A minibinder for a Chitinophagaceae response regulator receiver domain

This site asks a binder to bury hydrophobic side chains while accommodating the acidic and basic groups around them. It combines a helical face with a neighbouring loop, whose exposed backbone also needs hydrogen-bond partners. The target is a response regulator receiver domain-containing protein from Chitinophagaceae, possibly just one domain of it, and the binder is a helical minibinder of 67 residues. All structures and shifts in binding described here come from a computer model's assessment of predicted interfaces, not from measurement.

Target sequence: MEKILIIDDDQDQLFLLQTILKRNGLLVCTAQSEQEIYATIAREHPKLILMDVLLSGADGRIICRRLKASSYRSIPVIIFSGHPGAQKNYAEFGADDFLPKPFREKTLLKKLSRFVQVDKGEVAG

Starting binder: SKDSEIVNFLQNLAKKFIIQDVLALVRIYRRQARKYSDEDEILKAFLKEFQEKYGVTEEELEKFLNQ

The two are predicted to dock like this:
């Protein structure tokens, strides 16, 4: 199973996204601040990063730019936001795709499937 | 290892509805789950707040819970 890092400081949104991804056969790790991100990547080796643009004390687009300037530049980054400006300029920050809010589970999974294998897991015993 | 009945309900809604709308229900659930440790108490409080906030009838709630 492939591992996704979700970067989000909204704990309720994180809970819901985690639940959706796990049900669809993905492993999940999380970070709620920029300070946590690099240690988490080094420990968990995620295949993809899903990041909210609106983070307390930070802009996810700026964090993406820093990641793409680092040794982790090969990890695909999908940012998500309801902010119209982010939809227009996400690629300028190096993001590999953008997921506009509001969105449905199918749209989220379709975006992820560009970079990782998404399976509806069979019933695990 | 099986999720609670409420979590299963929220997961089923997420398959059909916009995630940001389901998030509003997740917030109700997580608030109640911080107050109570017993699953039946959490469910009772969740249904009460959900009905009050959205004006959903008992019949509509039962329908959602049985999906």
């Amino acid at each position: 199973m492939e591992k996704i890092l979700i970067i989000d400081d909204d704990q309720d949104q994180l809970f819901l996204l985690q639940t959706i991804l796990k049900r669809n056969g993905l492993l999940v790790c999380t970070a709620q601040s920029e300070q946590e991100i690099y240690a988490t990547i080094a420990r968990e080796h995620p295949k993809l990063i899903l990041m909210d643009v609106l983070l307390s004390g930070a802009d996810g687009r700026i964090i993406c730019r820093r990641l793409k300037a680092s040794s982790y530049r090969s990890i695909p980054v999908i940012i998500f936001s309801g902010h119209p400006g982010a939809q227009k300029n996400y690629a300028e920050f190096g993001a590999d795709d953008f997921l506009p809010k509001p969105f449905r589970e199918k749209t989220l999974l379709k975006k992820l499937s560009r970079f990782v294998q998404v399976d509806k897991g069979e019933v695990a015993g | 290892s099986k999720d609670s009945e409420i979590v299963n309900f929220l997961q089923n809604l997420a398959k059909k509805f916009i995630i940001q709308d389901v998030l509003a229900l997740v917030r109700i659930y997580r608030r109640q789950a911080r107050k109570y440790s017993d699953e039946d108490e959490i469910l009772k409080a969740f249904l009460k707040e959900f009905q009050e906030k959205y004006g959903v009838t008992e019949e509509e709630l039962e329908k959602f819970l049985n999906q």

The binder engages through its first two helices and the loop between them. Each mutant is made from the incumbent, the best design so far, and compared with it.

With A14→G and K16→M, predicted affinity decreases sharply. Both positions lie in the binder's first helix, where A14 rests against target I20 and K16 makes a backbone hydrogen bond to target R104. The mutant has no reliable binding pose. Glycine removes a packing methyl group and tends to loosen helices, which may contribute. Neither change is kept.

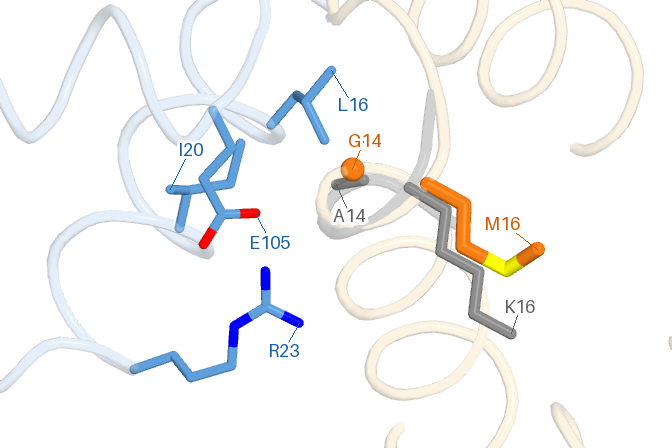
Binder changes A14→G and K16→M near target L16, I20, R23 and E105, with old side chains gray, new ones orange and target residues blue. These views use one predicted model apiece and draw its polar contacts as dashes; the text follows the consensus of the predictions, so the two can differ.

The mutant carrying K16→Q and I19→Y is far inferior by the score and is dropped. Binder I19, at the start of the second helix, nestles among target L16, I20, F103, R104 and E105 and bonds backbone to backbone with F103. No convincing complex emerges. Tyrosine may be too large and polar for that space, although K16 changes as well.

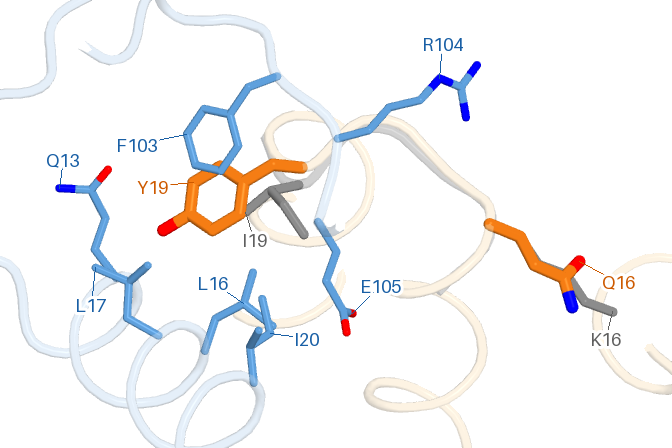
Binder changes I19→Y and K16→Q, with target residues including L16, I20, F103 and R104.

Q11→E with V22→A comes out far behind in the prediction. In the incumbent, Q11 of the first helix lies against target T19, and V22 of the second covers target L16. The mutant cannot be placed with confidence and is discarded. Shrinking valine to alanine plausibly leaves a gap over that leucine.

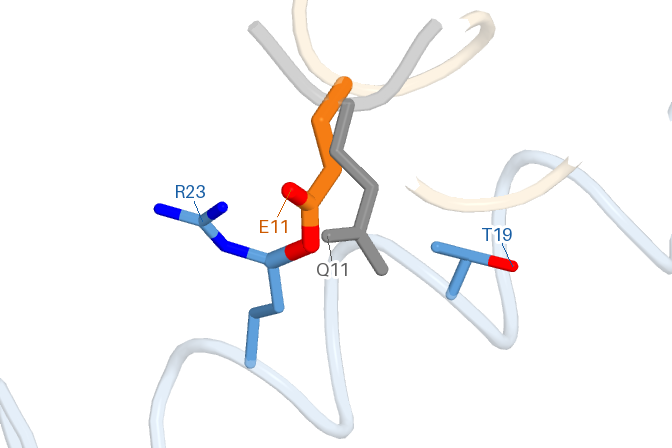
Binder change Q11→E beside target T19 and R23.

V7→M and K16→E together give a poorer predicted binder, so the starting design stays. Binder V7, in the first helix, only grazes target F15, and the K16 bond to target R104 uses backbone that glutamate also has. With no dependable pose for the mutant, these contacts do not explain the loss.

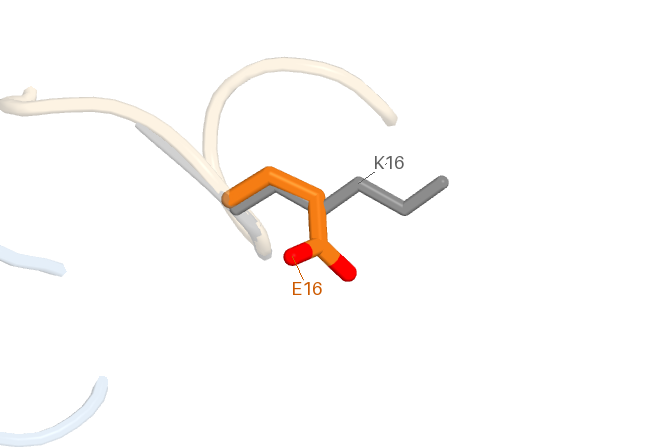
Binder change K16→E, with no target residue close enough to be drawn.

Combining A14→L with Y29→H is expected to reduce affinity greatly. Binder A14 sits against target I20, while Y29 in the second helix just brushes target F15. The model finds no firm arrangement for the mutant, which is set aside. Leucine may overfill a space that suits alanine, but the histidine's share is unknown.

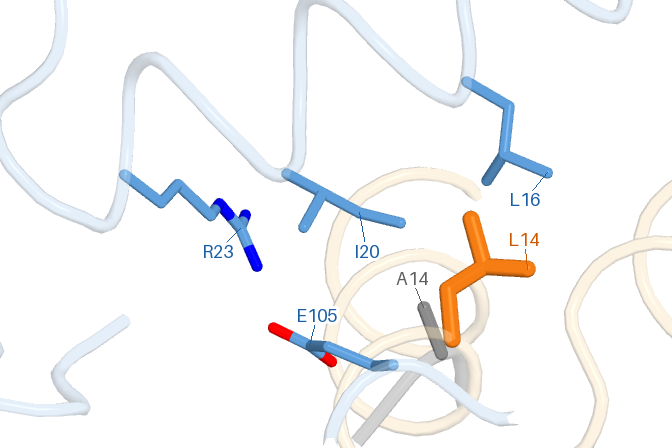
Binder change A14→L among target L16, I20, R23 and E105.

F17→W plus R30→K is a much poorer predicted binder and is not retained. F17, in the binder's loop, has only marginal contact with target R104. R30, in the second helix, lies against target D12 and F15 and forms a salt bridge with D12. The mutant's pose is uncertain. Lysine keeps the charge but may lack the reach and flat hydrogen-bonding head that arginine offers here.

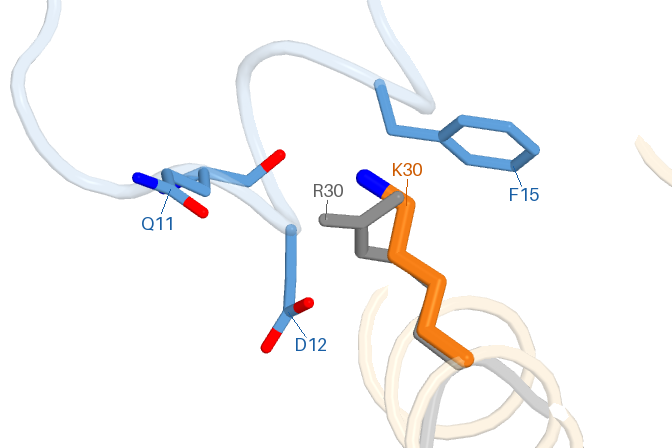
Binder change R30→K laid onto the earlier design's pose, near target Q11, D12 and F15.

When K16→Q is paired with V22→A, predicted affinity decreases steeply and the incumbent stands. No trustworthy pose preserves the binder's backbone bond to target R104 or its cover over target L16. Each change has already appeared in another unfavorable pair, which casts suspicion on both without isolating either.

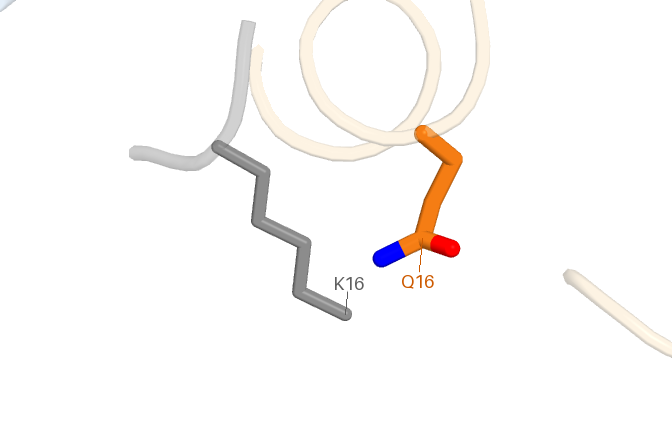
Binder change K16→Q laid onto the earlier design's pose, with no target residue near enough to be drawn.

V26→F with Y29→L is markedly inferior by the score. Binder V26, in the second helix, fits against target D12, F15 and L16, whereas Y29 only skims F15. The mutant has no well-defined placement and is abandoned. A phenyl ring in place of compact valine could prop the two surfaces apart.

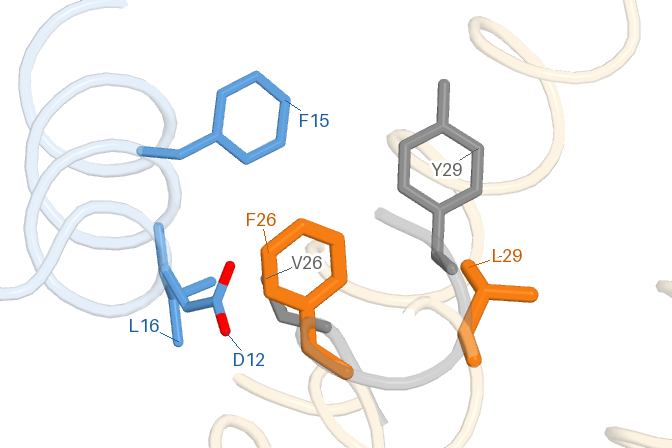
Binder changes V26→F and Y29→L facing target D12, F15 and L16.

S4→A and K15→R, both in the first helix, are expected to reduce affinity substantially. Binder S4 has no lasting contact with the target, and K15 lies against the similarly charged target R23. Arginine keeps that repulsion and adds bulk, but without a credible pose the size of the loss is unexplained. Both changes are dropped.

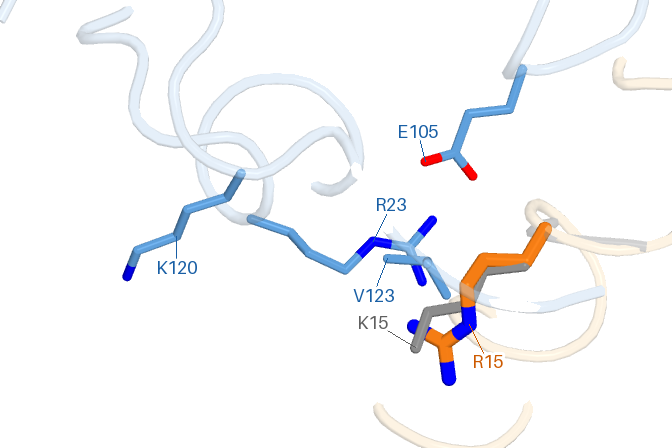
Binder change K15→R near target R23 and E105.

With Q11→E and F50→L, predicted affinity increases. Binder E11 keeps the glutamine's contact with target T19 and now also lies against target R23, forming a salt bridge with it. Position 50, in the binder's third helix, has no steady target contact before or after. The new charge pair is the visible explanation, though L50 could help through the fold. This result also points toward V22→A as the liability in the earlier mutant containing E11. Both changes enter the incumbent.

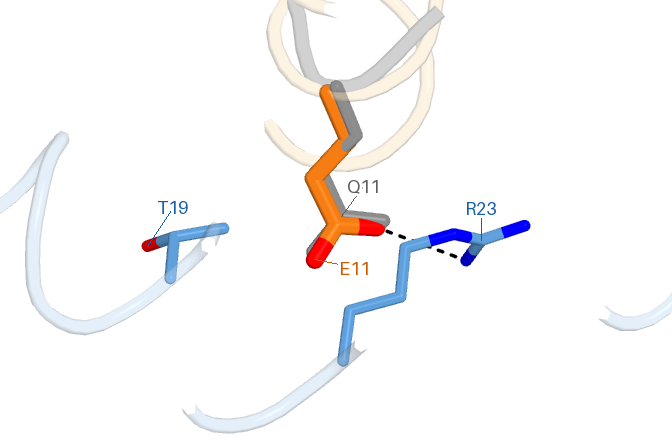
Binder change Q11→E with target T19 and R23.

The pair A14→H and K16→E falls far behind in the prediction and is rejected. The incumbent's contacts from A14 to target I20 and from K16 to target R104 give way to an unresolved pose. Histidine, like leucine, may be too bulky at position 14, though K16→E has also featured in an earlier loss.

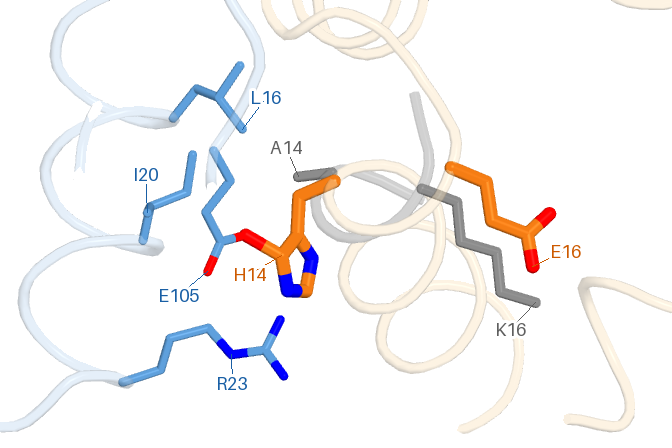
Binder change A14→H, made with K16→E, near target L16, I20, R23 and E105.

F17→L with R27→M yields a far poorer predicted binder. Binder F17 hardly reaches target R104, but R27, in the second helix, forms salt bridges with target D10 and D12. Methionine is long but uncharged, so it cannot pair with those aspartates. This may be why no reliable complex forms, and the incumbent remains.

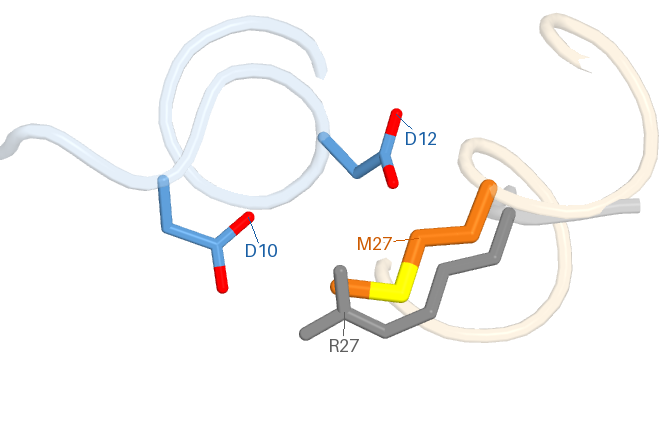
Binder change R27→M laid onto the earlier design's pose, beside target D10 and D12.

For F17→E with R27→N, predicted affinity decreases heavily, and neither is kept. The pose is again doubtful. Asparagine is polar but too short and neutral to reproduce the bridges to target D10 and D12. Both results suggest a need for positive charge at binder position 27, with the caveat that F17 changes each time.

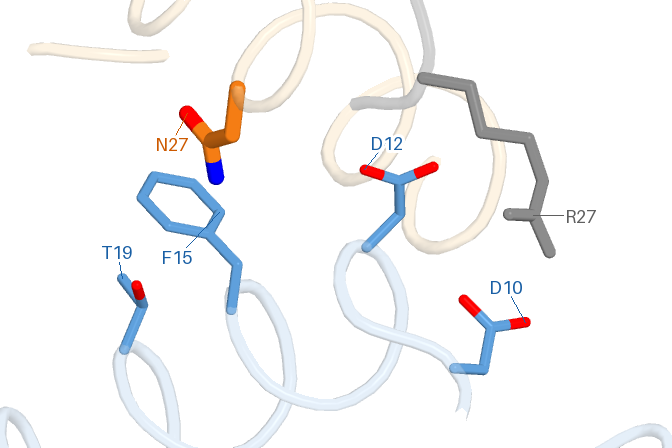
Binder change R27→N laid onto the earlier design's pose, with target D10, D12, F15 and T19.

A14→K with L23→F is greatly inferior by the score. Binder A14 meets target I20, and L23, in the second helix, lies over target D12 and Q13. Both replacements add volume at contact points, so crowding may explain the lack of a convincing pose. The mutant goes no further.

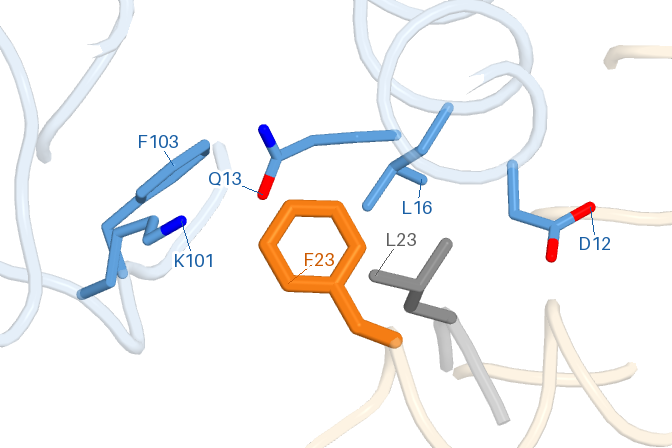
Binder change L23→F near target D12, Q13, L16, K101 and F103.

D3→N with I18→P is expected to enhance affinity. Position 3, in the binder's first helix, stays off the interface. In the binder's loop, I18 lies against target P102 and R104, and proline keeps those contacts while adding F103. Nearby, binder A14 gains a backbone-to-backbone hydrogen bond with target E105, K15 settles against E105, and I19 regains contact with target L16. In exchange, A14 leaves target I20, I19 leaves target R104, and K16 loses its bond to R104. Proline's ring may hold the loop in a shape that suits the target, though its effect is not separated from that of N3. This mutant becomes the incumbent.

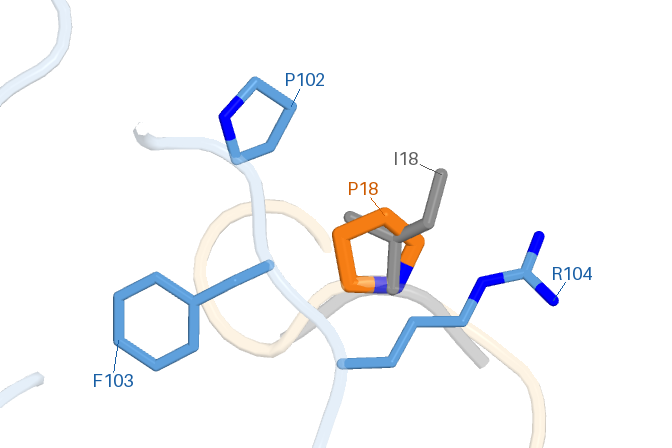
Binder change I18→P against target P102, F103 and R104.

Q20→L and R30→L, both in the second helix, put the mutant far behind in the prediction. Binder Q20 lies along target K101, P102 and F103 and hydrogen-bonds to target Q13 and the F103 backbone. R30 touches target Q11 and F15 and bridges to D12. Leucine side chains can supply none of these polar bonds, a likely reason why no secure pose is found. The incumbent is unchanged.

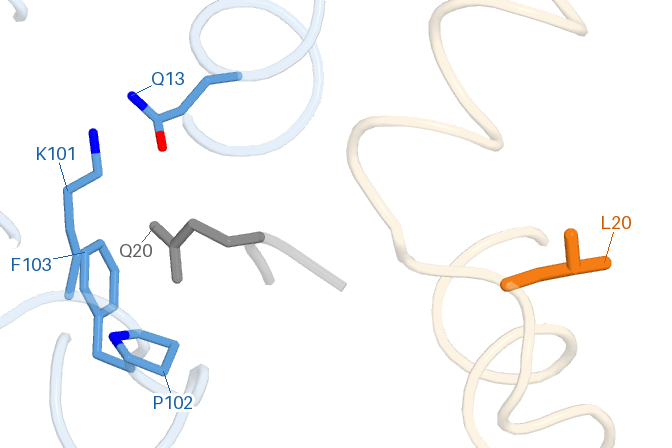
Binder change Q20→L laid onto the earlier design's pose, with target Q13, K101, P102 and F103.

K15→E with K16→Y is expected to reduce affinity considerably. Binder K15 sits near target R23 and against target E105, so reversing its charge trades repulsion from the arginine for repulsion from the glutamate. Binder Y16 restores a backbone bond to target R104, and R27 regains a bridge to target D10. However, binder E11 shifts onto target L16, losing T19 and its salt bridge with R23. These losses apparently outweigh the gains, and the mutant is discarded.

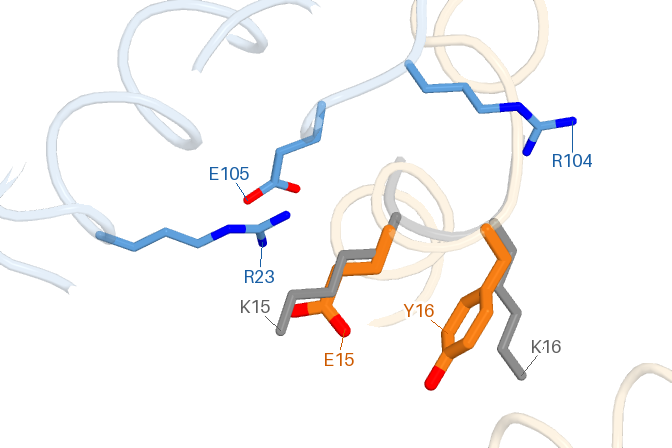
Binder changes K15→E and K16→Y near target R23, R104 and E105.

E11→N with A24→P is superior by the score and takes over as incumbent. Binder N11 gives up the salt bridge with target R23 but still touches it, keeps a hydrogen bond to target T19, and adds contact with target I20. The shorter, neutral amide may simply fit more closely. Position 24, in the binder's second helix, has no steady target contact as either residue, though proline could alter the helix's shape and share in the gain.

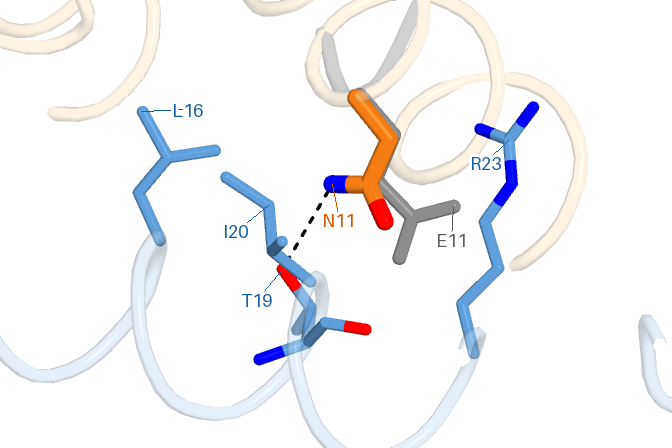
Binder change E11→N with target L16, T19, I20 and R23.

N11→D with K15→Y comes out behind in the prediction and is not adopted. Binder D11 restores a salt bridge with target R23, but loses the hydrogen bond to T19 and the contact with I20, and brings negative charge near target E105. Binder Y15 makes a backbone bond to target R104 but no longer rests on E105. Elsewhere, binder A14 gains contact with target L16, while N12 loses a hydrogen bond to target R23. The salt bridge seems insufficient to offset these losses.

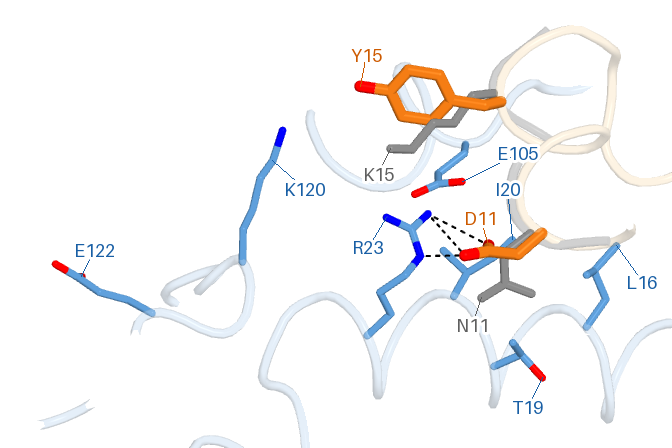
Binder changes N11→D and K15→Y, with target residues including T19, I20, R23 and E105.

The best design overall carries D3→N, Q11→N, I18→P, A24→P and F50→L. It is a far better predicted binder than the start, and its interface is modelled with confidence.

Final binder: SKNSEIVNFLNNLAKKFPIQDVLPLVRIYRRQARKYSDEDEILKAFLKELQEKYGVTEEELEKFLNQ

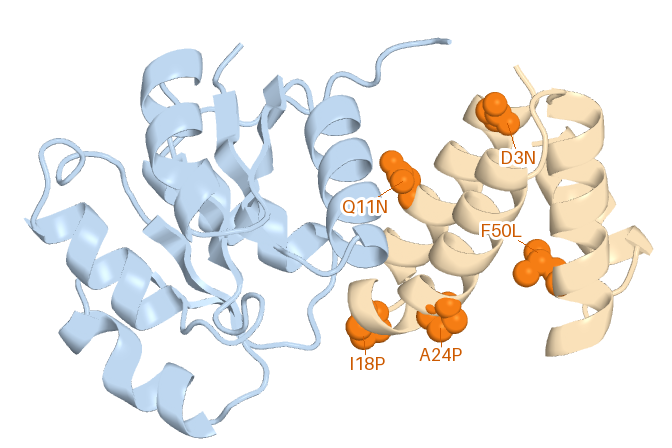
The whole final complex, with the target pale blue, the binder pale orange and side chains that differ from the start shown as orange spheres.

Because changes always come in pairs, preferences at single positions are inferences. The predictions favor aliphatic side chains of moderate size at binder I19, V22, L23 and V26, all covering target L16, with I19 also reaching I20 and F103. Along the target's loop they favor proline at binder position 18, glutamine at 20 for hydrogen bonds to Q13 and the F103 backbone, and backbone pairing from binder I19 and A14 to target F103 and E105.

At the edges, the predictions favor arginines at binder positions 27 and 30 facing target D12, and a small amide at 11 beside target T19, I20 and R23. They argue against aromatic rings at binder positions 19, 23 and 26, shrinking V22, and removing the polar groups at 20, 27 and 30. Binder A14, K15 and K16 look best left alone, since every mutant that alters one ranks lower, although the contacts explain this only in part.